User: Which surface does this minibinder cover on its target, a transcription elongation factor from Thermoprotei?

Target: MGRRKKRKKVVPKVVKRLPKIFLCPNCGRQSLSIAMTPIEGSDYSEAVARCGECGLCIKVVVPKLYQPVDAYGKVIDIFESFEGDIEEAISRNECIGGGANTNEPGESGEVPP

Starting binder: SLEEIERILDEISKILIRIASIIVRQMDGYSDLEKKQIKVMIAVPIRRYIKRLKKEARELMNQ

Structure prediction before any mutation:
């Protein structure tokens, strides 16, 4: 029974407490953090990316199994496709969202605008 | 006109960023994350410079 780190699994992905800080697509500083929040009753999570330097905030819905690094790609895509005024959204403390892709033909089978 | 200048600058920005994306896509030995970060490292200065040019053009024309 020689052991110590029994709580440490074999070499799984045990990266927790590590900061998930990425390059901000707006200001270019290493200051964009991404928080993942599972959406109850679905197979999706909401990723909220916030930059502590410029105040950028982007929300996107991603598959539940996504890690923050996977959500980062979607965050970049939303930023690059955003046609509004980024600085105005930031000044209003508003998060921009890229029309979350929950393409579930569910209760709202209507044609969205 | 100022609107035309700004539209042209926006198109230049989009073209430059698309070129960077093509180049980054061709790079070997980088993960998908690394490629996205390299794209950001290239795109941010491009967008910042274009934004500065638009601001200066607006100021010159609105003197």
């Amino acid at each position: 029974m020689g052991r110590r780190k029994k709580r440490k699994k074999v070499v799984p992905k045990v990266v927790k407490r590590l900061p998930k800080i990425f390059l901000c697509p707006n200001c270019g500083r290493q200051s964009l953090s991404i928080a993942m929040t599972p959406i109850e009753g679905s197979d999706y999570s909401e990723a909220v990316a916030r930059c502590g330097e410029c105040g950028l905030c982007i929300k996107v819905v991603v598959p539940k199994l996504y890690q923050p690094v996977d959500a980062y790609g979607k965050v970049i895509d939303i930023f690059e496709s955003f046609e509004g005024d980024i600085e105005e959204a930031i000044s209003r403390n508003e998060c921009i969202g890229g029309g979350a892709n929950t393409n579930e033909p569910g209760e709202s089978g209507e044609v969205p605008p | 006109s100022l609107e035309e200048i700004e539209r042209i600058l926006d198109e230049i920005s989009k073209i430059l960023i698309r070129i960077a994306s093509i180049i980054v896509r061709q790079m070997d030995g980088y993960s998908d994350l690394e490629k996205k970060q390299i794209k950001v490292m290239i795109a941010v200065p491009i967008r910042r410079y274009i934004k500065r040019l638009k601001k200066e053009a607006r100021e010159l024309m609105n003197q």

Model: The binder's second helix lies across a target loop running from Phe22 to Gly28 and a helical face bearing Val69, Tyr72, Gly73, Ile76, Phe79 and Glu80. The structures and binding effects here may be plausible, but all are computed and none is measured.

User: Each step edits the best design so far. What does Val40Glu+Met41Ile do to the starting binder?

Model: Val40 rests against the target's Pro25 and Ile76, and Met41 against its Leu23. Computed binding goes down, and the model finds no reliable bound arrangement. Burying a charge among nonpolar side chains is a likely cause, though Ile41 may contribute.

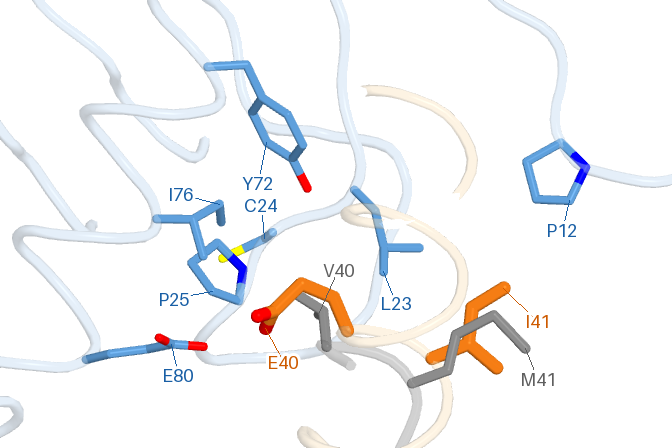
Val40Glu+Met41Ile, with old side chains gray, new ones orange and target residues blue, including Leu23, Pro25 and Ile76. Each close-up shows one of several predicted models, with close polar atoms joined by dashes; a bond that most other predictions lack is treated as absent in the text.

User: And Val40Thr alone?

Model: This edits the same valine between the target's Pro25 and Ile76. Predicted affinity is lower, again without a dependable placement. Threonine has nearly valine's shape but trades a methyl for a hydroxyl, which suggests that this spot needs a nonpolar group.

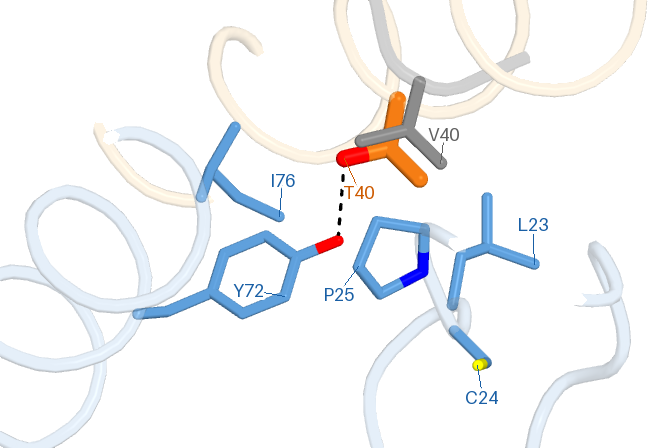
Val40Thr beside target Leu23, Pro25 and Ile76.

User: What about Lys36Leu?

Model: Lys36, in the second helix, touches the target's Gly73. The edit is a predicted gain, giving a new best design so far. Leucine reaches both Gly73 and Tyr72. Glycine has no side chain, so it probably leaves a shallow hollow that suits a hydrophobic neighbor. The binder's Arg47 also trades its hydrogen bond to the target's Pro25 backbone for a salt bridge with Glu80.

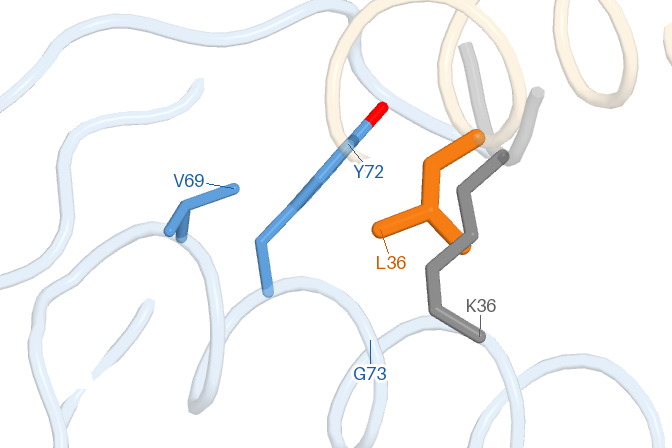
Lys36Leu with target Val69, Tyr72 and Gly73.

User: With Leu36 in place, how does Gln26Asn fare?

Model: Gln26 sits in the first helix without lasting target contact. Computed binding stays about level, and the edit is not kept. The shorter amide finds no partner either.

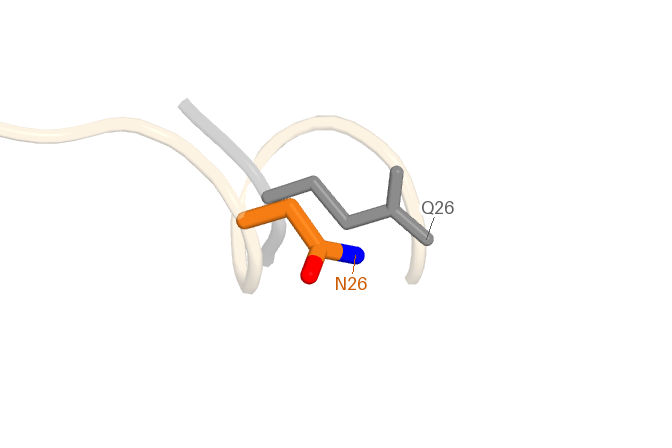
Gln26Asn, with no target residue near enough to draw.

User: What happens with Arg18Pro+Arg25Ile?

Model: Neither of these first-helix arginines holds steadily to the target. The pair is predicted to be harmful. The replacements make no lasting contact; elsewhere, Leu36 picks up the target's Ile76 and Arg47 loses its bridge to Glu80. Proline may disrupt the helix, but its effect cannot be separated from that of Ile25.

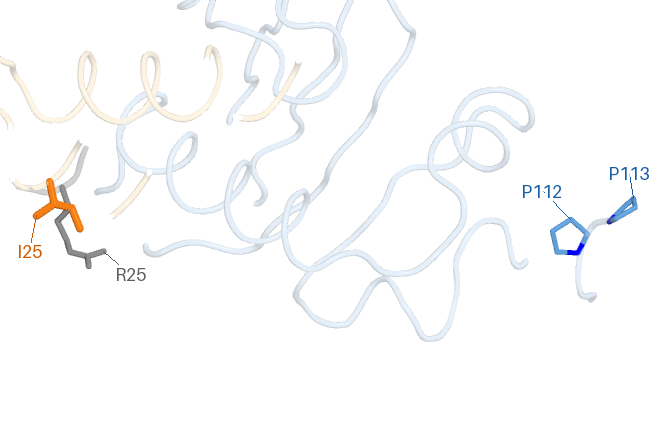
Arg25Ile near target Pro112 and Pro113.

User: And Arg18Leu?

Model: Arg18 has no regular partner on the target. Predicted affinity is essentially unchanged, so arginine stays. Leucine makes no steady contact either, and the bridge from Arg47 to the target's Glu80 disappears at no evident cost. Position 18 apparently does not require a charge.

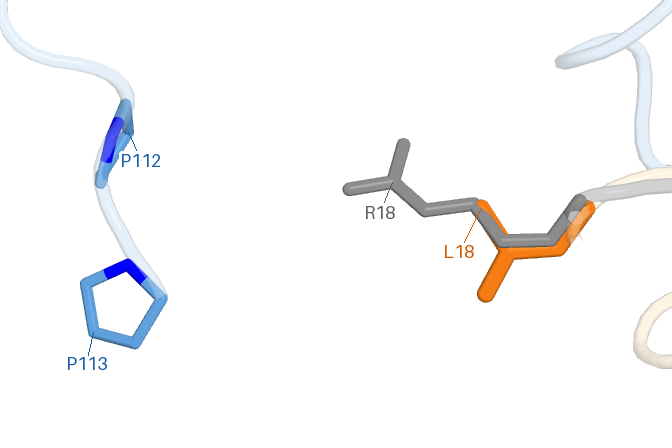
Arg18Leu near target Pro112 and Pro113.

User: How about Gln37Asp+Met41Glu?

Model: In the best design so far, Gln37 touches the target's Leu23 and Tyr72 and hydrogen-bonds to the Leu23 backbone. Met41 also touches Leu23. The pair is predicted to be harmless, though it is not adopted. Both acids still meet Leu23, position 37 loses Tyr72 and the hydrogen bond, and Leu36 gains Ile76. These positions may be exposed enough to keep a charge in water.

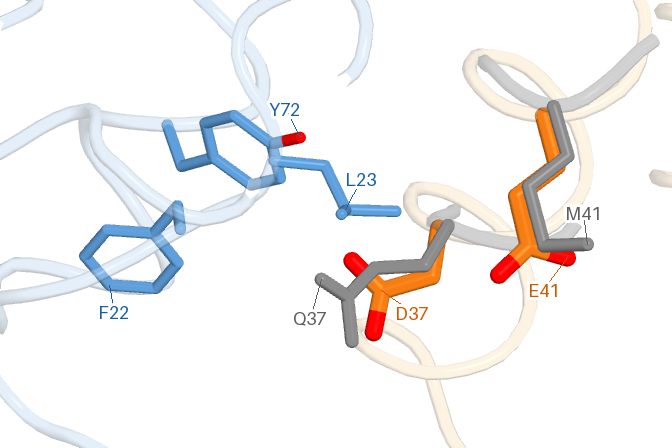
Gln37Asp+Met41Glu with target Phe22, Leu23 and Tyr72.

User: What does Leu36Tyr+Gln37Phe do?

Model: Leu36 lies on the target's Tyr72 and Gly73, and Gln37 on Leu23 and Tyr72. Computed binding hardly moves, so neither edit is kept. Tyr36 adds the target's Ile76, Phe37 adds Phe22, and the binder's Leu33 reaches Pro19. These contacts may be offset by what goes: the hydrogen bond at 37, Val44's contact with Pro25 and Arg47's bridge to Glu80.

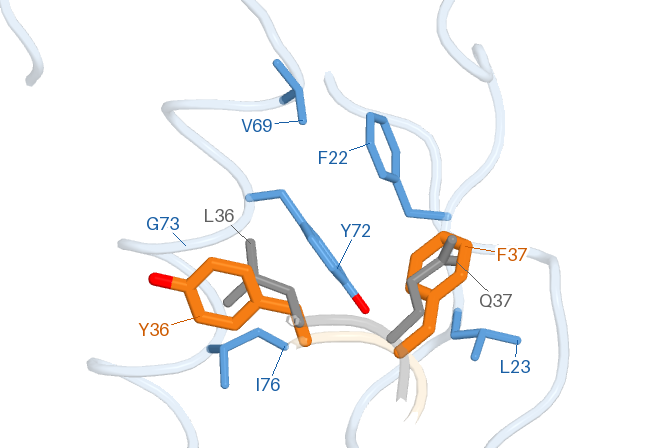
Leu36Tyr+Gln37Phe with target Phe22, Leu23, Tyr72, Gly73 and Ile76.

User: And Lys39Asn+Arg47Asn?

Model: Both binder residues form salt bridges with the target's Glu80, and Arg47 also leans on Phe79. The result is a large predicted loss. Neither asparagine keeps a steady contact, probably because short, neutral side chains cannot replace long, positive ones beside this acid. How the loss divides between them is unclear.

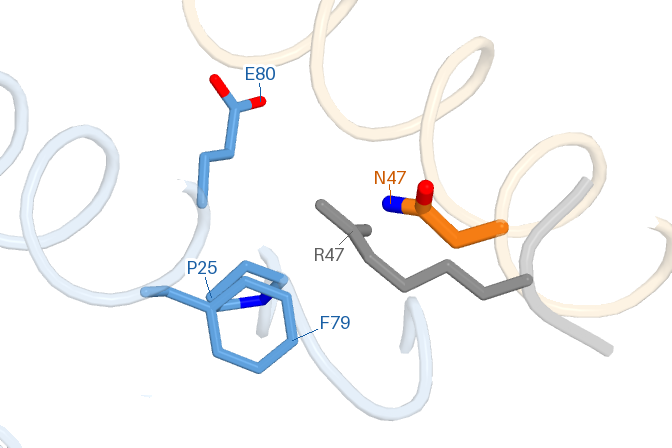
Arg47Asn with target Pro25, Phe79 and Glu80.

User: What about Lys39Asn+Val44Phe?

Model: Lys39 pairs with the target's Glu80, while Val44 fits against Pro25, Cys27 and Gly28. This design is far less likely to bind, by the model, and has no trustworthy pose. A phenyl ring may crowd the target loop, but the charge at 39 is removed too, so either edit could be responsible.

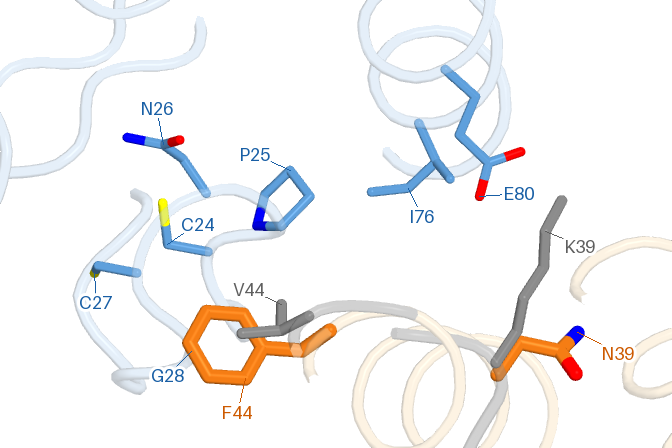
Lys39Asn+Val44Phe with target Pro25, Cys27, Gly28 and Glu80.

User: How does Ser21Asp+Leu36Lys turn out?

Model: Ser21, in the first helix, has no stable target contact, and Leu36 covers the target's Tyr72 and Gly73. Computed binding goes down. Asp21 finds no partner, Lys36 still touches both residues, and Arg47 loses its Glu80 bridge. The drop fits the earlier preference for leucine over lysine, although Asp21 could play a part.

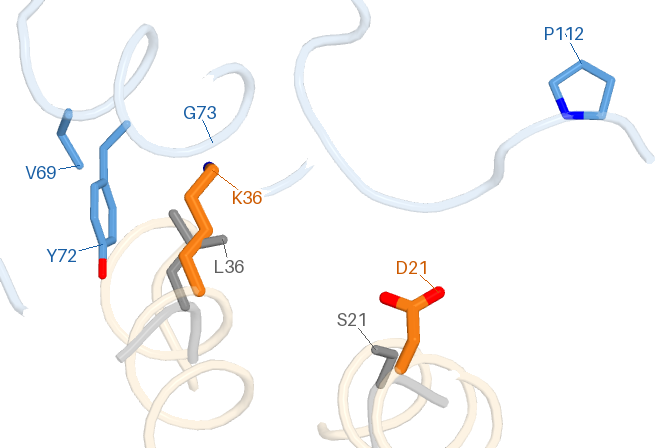
Ser21Asp+Leu36Lys with target Val69, Tyr72, Gly73 and Pro112.

User: And Arg18His?

Model: The arginine has no persistent hold on the target. There is no real predicted change, and the edit is left behind. Histidine makes no steady contact, reinforcing the impression that this position accepts varied side chains, with proline still in doubt.

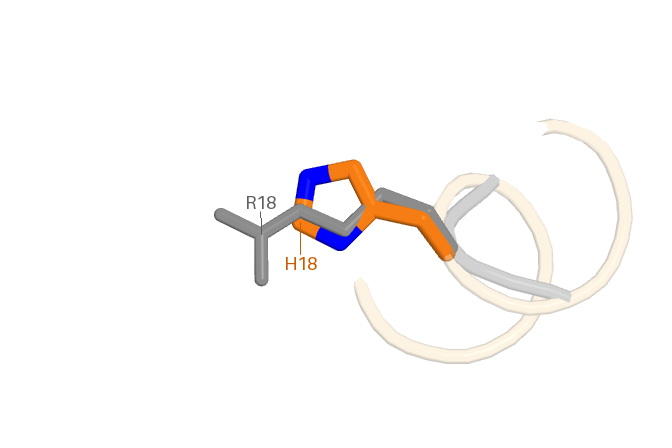
Arg18His, with the old binder laid onto the new pose and no target residue near enough to draw.

User: What comes of Arg25Ala+Lys39Leu?

Model: Arg25 lacks a steady partner, whereas Lys39 bridges to the target's Glu80. Predicted affinity is lower. Neither replacement holds on to the target. Leucine cannot pair with an acid, which plausibly explains the drop, though an effect of Ala25 is not excluded.

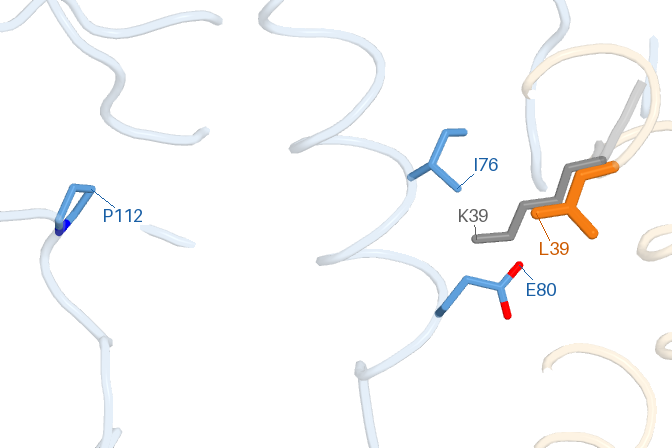
Lys39Leu with target Ile76, Glu80 and Pro112.

User: And Arg25Asn+Leu36Lys?

Model: Arg25 has no lasting contact, and Leu36 sits on the target's Tyr72 and Gly73. Computed binding goes down sharply. Asn25 finds no partner, Lys36 keeps only Gly73, and Lys39 loses its bridge to Glu80. Poorer packing at 36 probably contributes. Every step replacing Arg25 has also been a predicted loss, but always alongside another edit, so its role is unresolved.

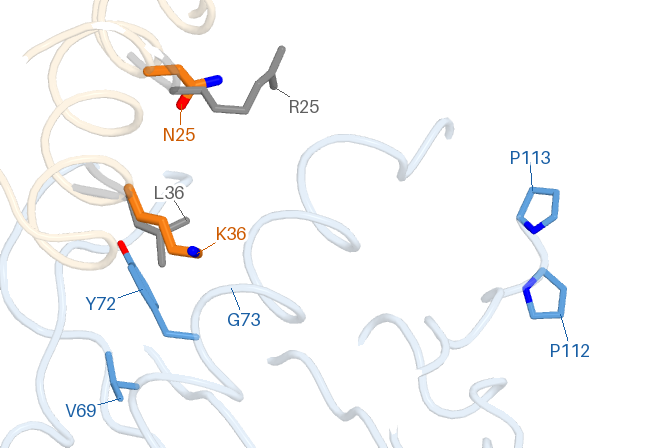
Arg25Asn+Leu36Lys with target Val69, Tyr72, Gly73, Pro112 and Pro113.

User: What does Asp32Arg+Arg48Glu do?

Model: Asp32, early in the second helix, has no steady target contact, and Arg48 hydrogen-bonds to the backbone of the target's Cys27. Together the edits are predicted to be helpful, and both join Leu36 in the best design so far. Arg32 lies against the target's Asp70 and forms a salt bridge with it, while Glu48 only grazes Asn26. The binder's Arg25 also pairs with Glu107, and Leu36 reaches Ile76. Turning a like charge near Asp70 into an opposite one is an appealing explanation, but neither edit is tested alone.

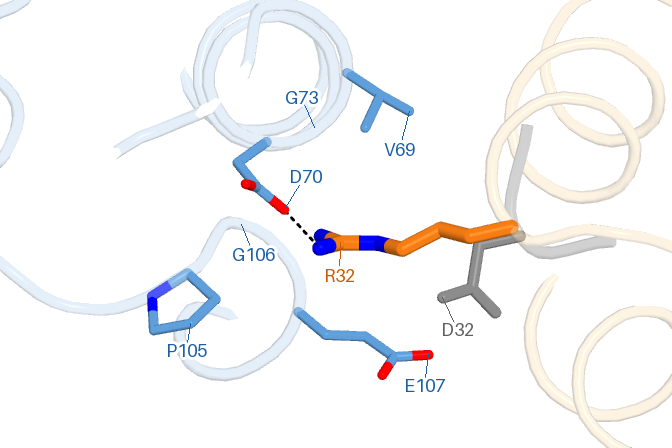
Asp32Arg with target Val69, Asp70, Gly73 and Glu107.

User: From there, what about Asp28Asn+Lys39Arg?

Model: Asp28 is in the loop between the binder's helices, without lasting target contact, and Lys39 pairs with the target's Glu80. Computed binding goes up, and both edits are kept. Asn28 has no steady partner, but Arg39 bridges to Asp77 as well as Glu80. The binder's Ile17 gains contact with Glu80, while the bridges from its Arg25 to Glu107 and its Lys51 to Glu87 vanish. Arginine's broad charged end probably suits the neighboring acids, though removing the negative charge at 28 may also help.

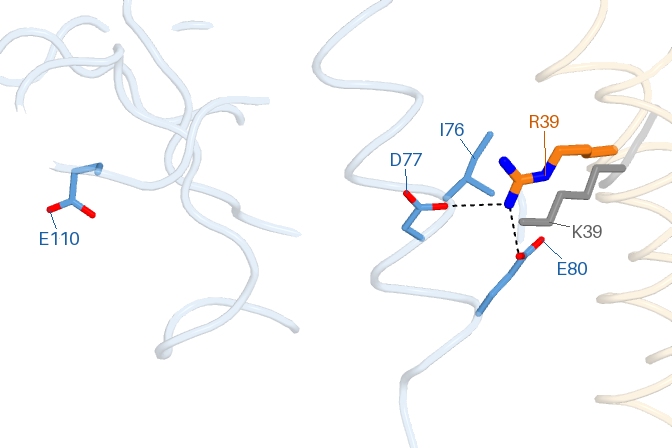
Lys39Arg with target Ile76, Asp77, Glu80 and Glu110.

User: Which design is best overall?

Model: The one carrying Asp28Asn+Asp32Arg+Lys36Leu+Lys39Arg+Arg48Glu. Its predicted affinity is far higher than the starting binder's, and its interface is modelled with confidence.

Final binder: SLEEIERILDEISKILIRIASIIVRQMNGYSRLEKLQIRVMIAVPIREYIKRLKKEARELMNQ

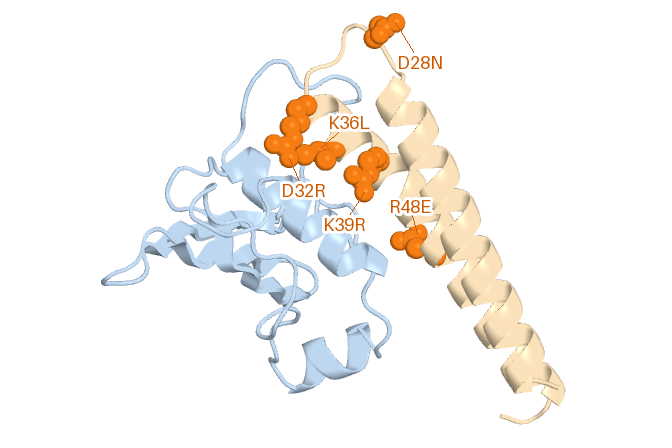
The whole final complex, with the target pale blue, the binder pale orange and side chains that differ from the start as orange spheres.

User: So what does this target want from a binder?

Model: The predictions favor a helix with a nonpolar center and positive charges around it. The binder's Leu33 covers the target's Pro19, Phe22, Val69 and Tyr72, and Leu36 covers Tyr72, Gly73 and Ile76. Val40 fits among Leu23, Pro25 and Ile76, and Val44 meets Cys27 and Gly28. The clearest evidence, from single edits, supports leucine over lysine at 36 and valine over threonine at 40.

Long, positive side chains suit the target's acids: Arg32 at Asp70, Arg39 at Asp77 and Glu80, and Arg47 at Glu80, where it also touches Phe79 and bonds to the Pro25 backbone. Lys14 adds a bridge to Glu83, though that position is never varied. Binder positions 18, 26, 37 and 41 tolerate some change, and aromatic rings at 36 and 37 together bring no predicted advantage.

The predictions argue against polar residues at 40 and lysine at 36. On the less certain evidence of paired edits, they also discourage removing the positive charges at 39 and 47, putting a bulky ring at 44, replacing Arg25 or placing proline within the first helix.